# Reshaping an antibody against a phage head-tail connector protein

The target is a phage gp6-like head-tail connector protein from Lactobacillaceae, and the binder is an antibody Fv. Every structure and every effect on binding described here comes from computation, not experiment.

Target sequence: MTVNPTELMDELHIDQSPTELTTVTNLINEATEIVNHSVSSTETQYQASSIYDLAIKTLATQLYYDRELSKGMSAGLLMMLDQLQGMVSGSDPDGT

Starting design: VH: QVQLQESGPGLVAPSQSLSITCTVSGFSHIYYVINWVRQPPGKGLEWLGMIFRNGQTFYNSALKSRLSISKDNSKSQVFLKMNSLHTDDTARYYCARAVYFAIEYWGQGTTVTVSS VL: DIVLTQSPASLSASVGETVTITCRASGNIFREVAWYQQKQGKSPQLLVYYASNLADGVPSRFSGSGSGTQYSLKINSLQPDDFGSYYCQHYGSPHTFGGGTKLEIK

Residues are numbered sequentially along each chain, not by an antibody scheme.

The antibody sits on a largely helical surface. Heavy Phe52 lies against target Leu78, Met79 and Asp82, while heavy Arg53 and Asn54 hydrogen-bond to Asp82, the arginine adding a salt bridge. Heavy CDR3 reaches target Ile51, Leu54 and Met80. Light CDR1 spans target Glu11, Leu12, Thr61 and Tyr65, and the light CDR3 backbone bonds to Ala75 and Gly76.

Each candidate is built on, and compared with, the best design so far, called the working design.

## 1. Heavy M50F/Y100F

On a quick computational pass, heavy M50F/Y100F seems to hurt binding. Phe50 rests on target Met79, which the methionine only grazed. Phe100 adds packing around target Leu54 and Met80 but loses the tyrosine's hydrogen bonds to Ser50 and Gln83. Heavy Asn54 also stops bonding to target Asp82. The lost polar contacts may outweigh the added packing, though neither mutation can be singled out.

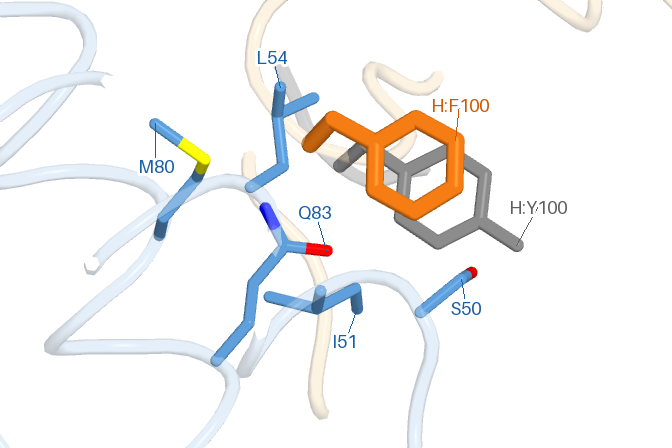
Heavy Y100F near target Ser50, Ile51, Leu54, Met80 and Gln83, with the old side chain gray, the new one orange and target residues blue. Throughout, dashed lines are the polar contacts of just the one model drawn; the text counts only contacts that most of the models share.

## 2. Light F30A/E32R

Following light F30A/E32R, predicted binding is sharply reduced. Phe30 lay against target Thr61 and Tyr65, while Glu32 touched Thr58 and hydrogen-bonded to Ser74. The candidate cannot be placed reliably, so its contacts are unknown. Removing a ring and reversing a nearby charge could each be disruptive.

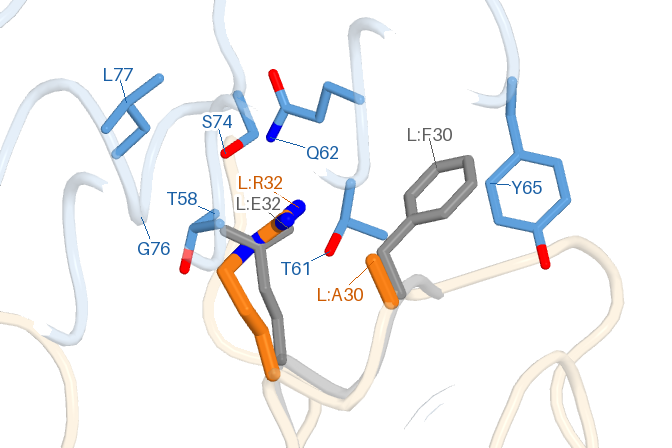
Light F30A/E32R laid onto the earlier design's pose, near target Thr58, Thr61, Tyr65 and Ser74.

## 3. Heavy F52L with light R31Y

Heavy F52L with light R31Y is predicted to disfavor binding. Leu52 keeps target Met79 and Asp82 but no longer reaches Leu78. Tyr31 still touches target Leu12 and trades the arginine's packing on Glu11 for a hydrogen bond to its backbone. Light Glu32 and Ser67 lose packing too. Thinner coverage in either region could be responsible.

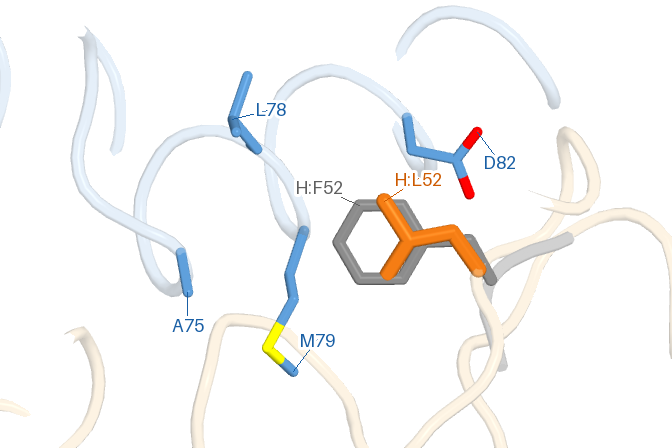
Heavy F52L beside target Ala75, Leu78, Met79 and Asp82.

## 4. Light F30Y

At first pass, light F30Y seems binding-neutral in the model. Tyrosine keeps the ring's contacts with target Thr61 and Tyr65 and also touches Gln62. The added hydroxyl appears tolerated but finds no hydrogen-bond partner on the target. The starting design remains the working design.

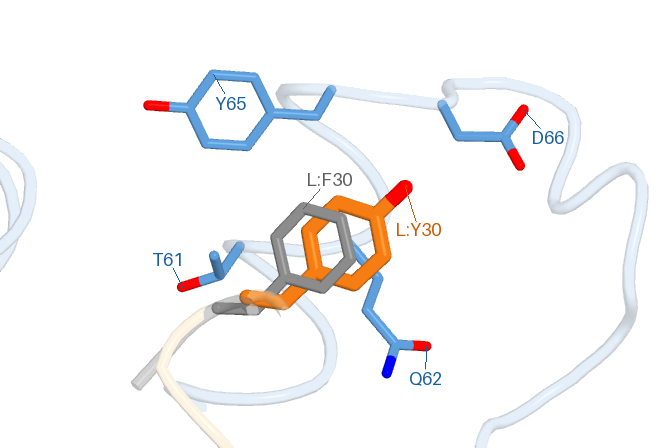
Light F30Y beside target Thr61, Gln62, Tyr65 and Asp66.

## 5. Heavy Y100F

Following heavy Y100F alone, predicted binding is essentially unaltered. The hydrogen bond to target Ser50 goes with the hydroxyl, while the packing on Ile51 and the backbone bond to Gln83 remain. The hydroxyl therefore looks dispensable, which points to M50F, or the pairing, as the trouble in candidate 1. Tyr100 stays.

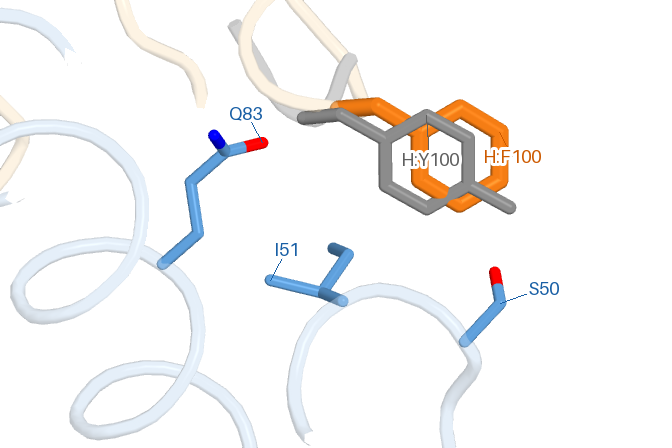
Heavy Y100F beside target Ser50, Ile51 and Gln83.

## 6. Light F30E

Light F30E is predicted to favor binding and enters the working design. Glutamate keeps the contacts with target Thr61 and Tyr65 and adds Gln62. Tyrosine reached the same residues without benefit, so the added contact alone does not explain the gain. A flexible, charged side chain may suit this fairly polar patch better than a ring.

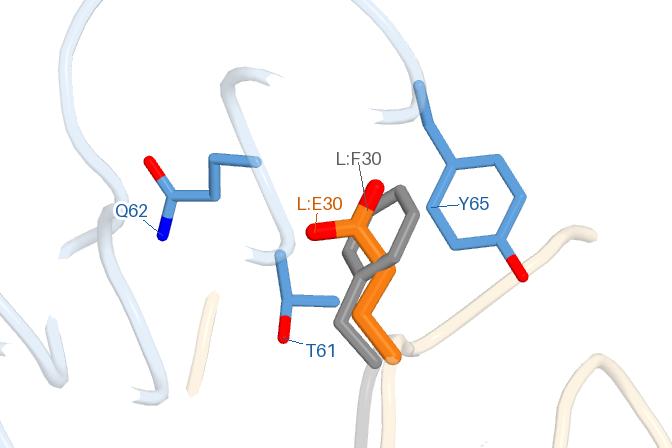
Light F30E beside target Thr61, Gln62 and Tyr65.

## 7. Heavy Y31N with light H95F

A quick modelling pass suggests that heavy Y31N with light H95F helps binding, and both carry forward. Asn31 touches target Gly86, as the tyrosine does in the preceding design. Phe95 settles onto target Ala75 and Met79, which histidine only brushed, and heavy Phe58 gains contact with Leu78. Better hydrophobic packing is a plausible cause, but the two mutations are not separated here.

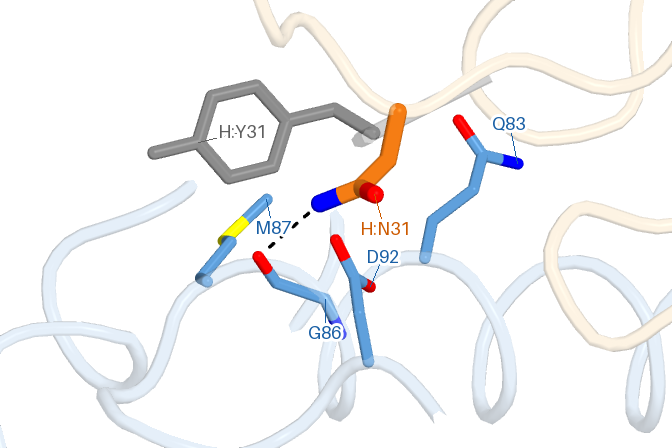
Heavy Y31N near target Gln83, Gly86, Met87 and Asp92.

## 8. Light R31L

Following light R31L, modelled binding is reduced. Leucine still touches target Glu11 and Leu12 but cannot make the hydrogen bond that arginine now offers the Glu11 backbone. Light Ser67 loses contact with Leu12, although light Tyr50 gains a bond to Thr61. Arginine's hydrogen bonding and positive charge may both suit a site beside a glutamate.

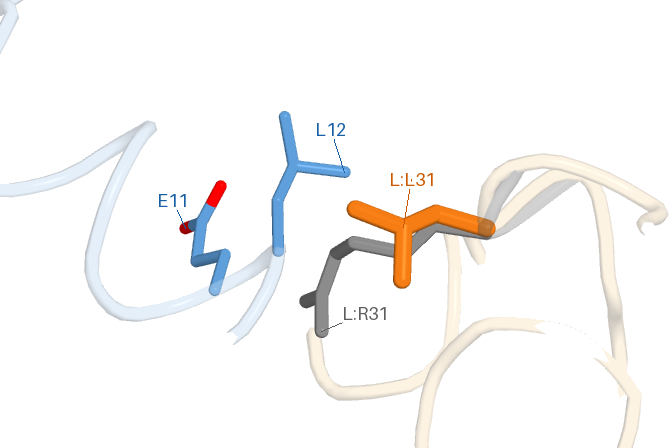
Light R31L beside target Glu11 and Leu12.

## 9. Heavy V99L/F101L

Heavy V99L/F101L has a neutral influence on predicted binding. Position 99 only skims target Gln83, whether valine or leucine. Leu101 keeps phenylalanine's contacts with target Leu54 and Met80 and adds Gly76, so an aliphatic side chain can apparently cover this nonpolar patch. Neither mutation is kept.

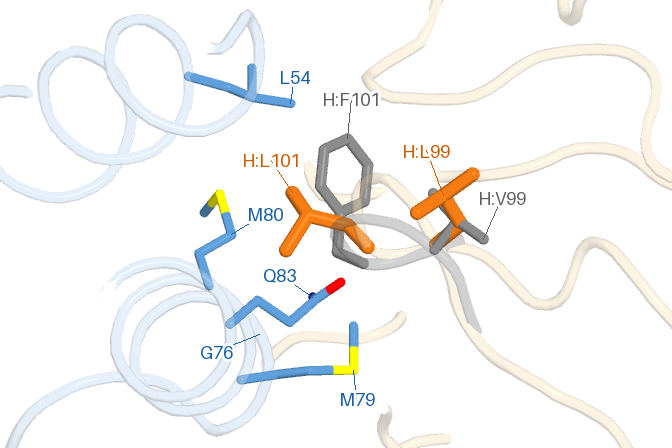
Heavy V99L/F101L near target Leu54, Gly76, Met80 and Gln83.

## 10. Heavy A102G with light Y91L

At first computational pass, heavy A102G with light Y91L seems to help binding, and both join the working design. Gly102 gives up alanine's faint contact with target Met79. Leu91 preserves the backbone hydrogen bond to target Gly76. Nearby, heavy Phe101 shifts from Leu54 toward Gly76, and light Glu32 gains a hydrogen bond to Gln62. The smaller residues may let their neighbors settle better, though their separate shares are unknown.

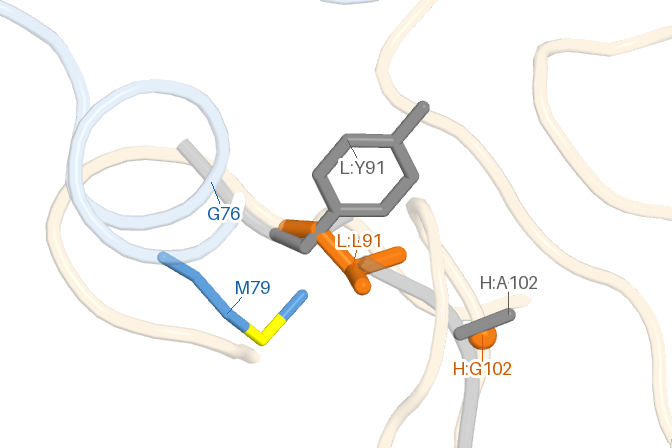
Light Y91L and heavy A102G near target Gly76 and Met79.

## 11. Heavy F52V

Following heavy F52V, computed binding is reduced. Phenylalanine spans target Leu78, Met79 and Asp82, whereas valine reaches only Asp82. Heavy Met50 picks up contacts with Ala75 and Met79, apparently without compensating. Valine is hydrophobic but probably too short for this site.

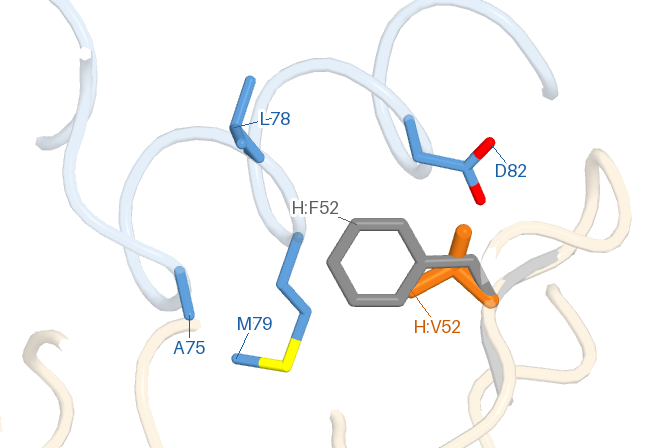
Heavy F52V beside target Ala75, Leu78, Met79 and Asp82.

## 12. Heavy F52S

Heavy F52S is predicted to disfavor binding strongly. Serine loses target Leu78 and Met79 and scarcely reaches Asp82, and heavy Asn54 loses a hydrogen bond to that aspartate. The phenylalanine ring may both cover the hydrophobic surface and brace the neighboring polar contacts. A small polar residue would do neither.

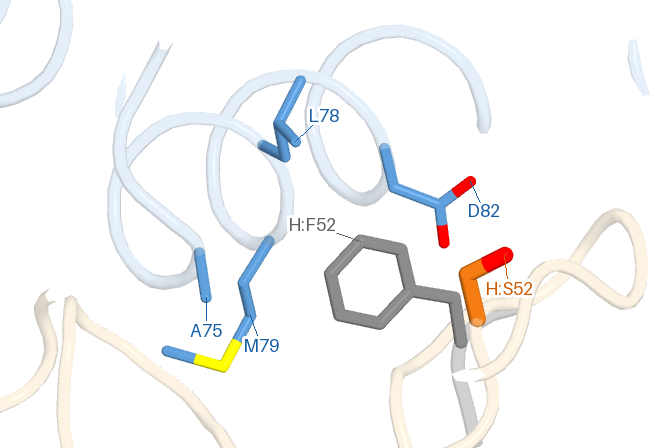
Heavy F52S beside target Ala75, Leu78, Met79 and Asp82.

## 13. Heavy V99E

On a quick modelling pass, heavy V99E seems binding-neutral. Like valine, glutamate only grazes target Gln83. With so little contact, even a new charge appears to matter little, and Val99 stays.

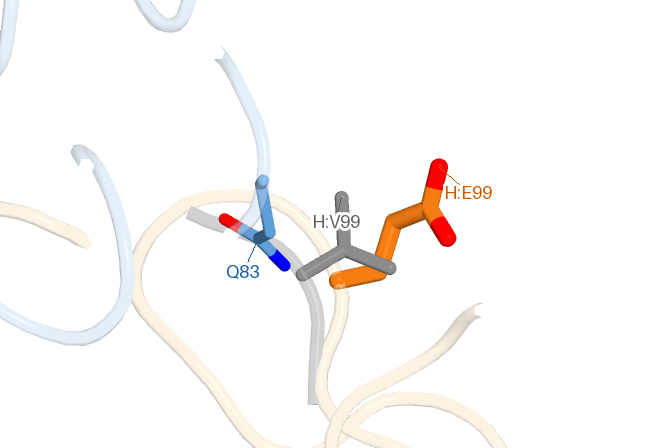
Heavy V99E near target Gln83.

## 14. Heavy F101L

Following heavy F101L alone, predicted binding is enhanced, and the mutation carries forward. Leucine retains target Gly76 and Met80 while releasing Thr58. Light Tyr50 gains a hydrogen bond to target Glu11, and heavy Arg53 loses one to the Ser91 backbone. These contacts do not clearly explain the gain. The contrast with the neutral candidate 9 could reflect the absence of V99L or the repacking after A102G and Y91L.

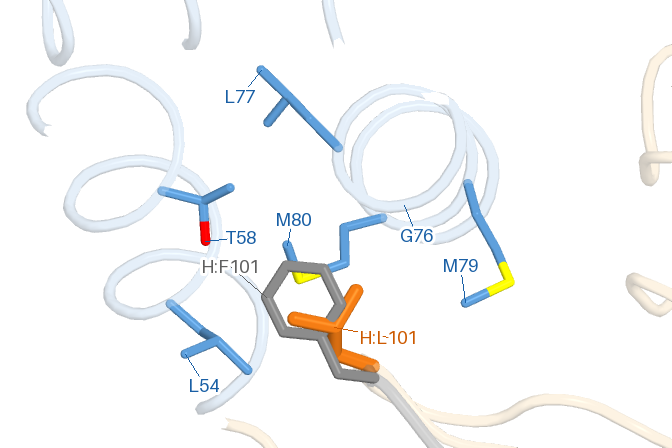
Heavy F101L near target Leu54, Thr58, Gly76 and Met80.

## 15. Light F95H

Light F95H, a return to the starting residue, is predicted to disfavor binding. Phenylalanine covers target Ala75, Gly76 and Met79, but the smaller, more polar histidine keeps only Ala75. Hydrogen bonds from heavy Tyr100 to Gln83 and light Tyr50 to Glu11 also disappear, despite new heavy-chain contacts with target Leu54 and Asp94. This isolates a benefit of Phe95 and suggests it contributed in candidate 7.

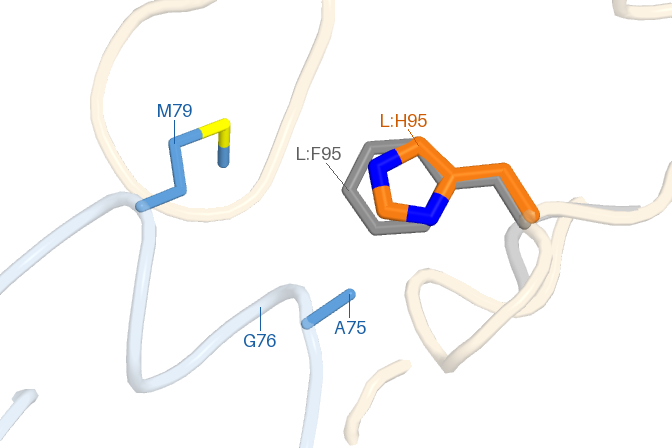
Light F95H beside target Ala75, Gly76 and Met79.

## The resulting design

Candidate 14 is the best overall, carrying heavy Y31N/F101L/A102G and light F30E/Y91L/H95F. Its interface is modelled with confidence, and its predicted binding is far better than that of the start.

Final design: VH: QVQLQESGPGLVAPSQSLSITCTVSGFSHINYVINWVRQPPGKGLEWLGMIFRNGQTFYNSALKSRLSISKDNSKSQVFLKMNSLHTDDTARYYCARAVYLGIEYWGQGTTVTVSS VL: DIVLTQSPASLSASVGETVTITCRASGNIEREVAWYQQKQGKSPQLLVYYASNLADGVPSRFSGSGSGTQYSLKINSLQPDDFGSYYCQHLGSPFTFGGGTKLEIK

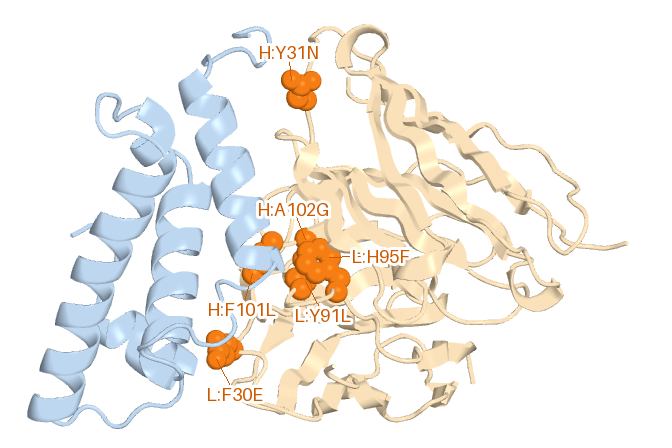
The final complex, with the target pale blue, the binder pale orange and side chains that differ from the start as orange spheres.

## What this target wants from a binder

The predictions favor close hydrophobic coverage of the target helix from Ala75 to Met80. Phenylalanine suits heavy 52 and light 95, while leucine suits heavy 101 in the final setting. The modelled interface also retains heavy Arg53 and Asn54 on target Asp82, and a backbone bond from light 91 to Gly76, though their importance is not tested directly.

In light CDR1, the predictions favor polar side chains: glutamate at 30 beside target Thr61, Gln62 and Tyr65, and arginine at 31 beside Glu11. Heavy 99 appears permissive, and the ring at heavy 100 seems not to need its hydroxyl.

They argue against shrinking heavy Phe52, or placing histidine at light 95 or leucine at light 31. Heavy M50F/Y100F and especially light F30A/E32R are also predicted liabilities as pairs.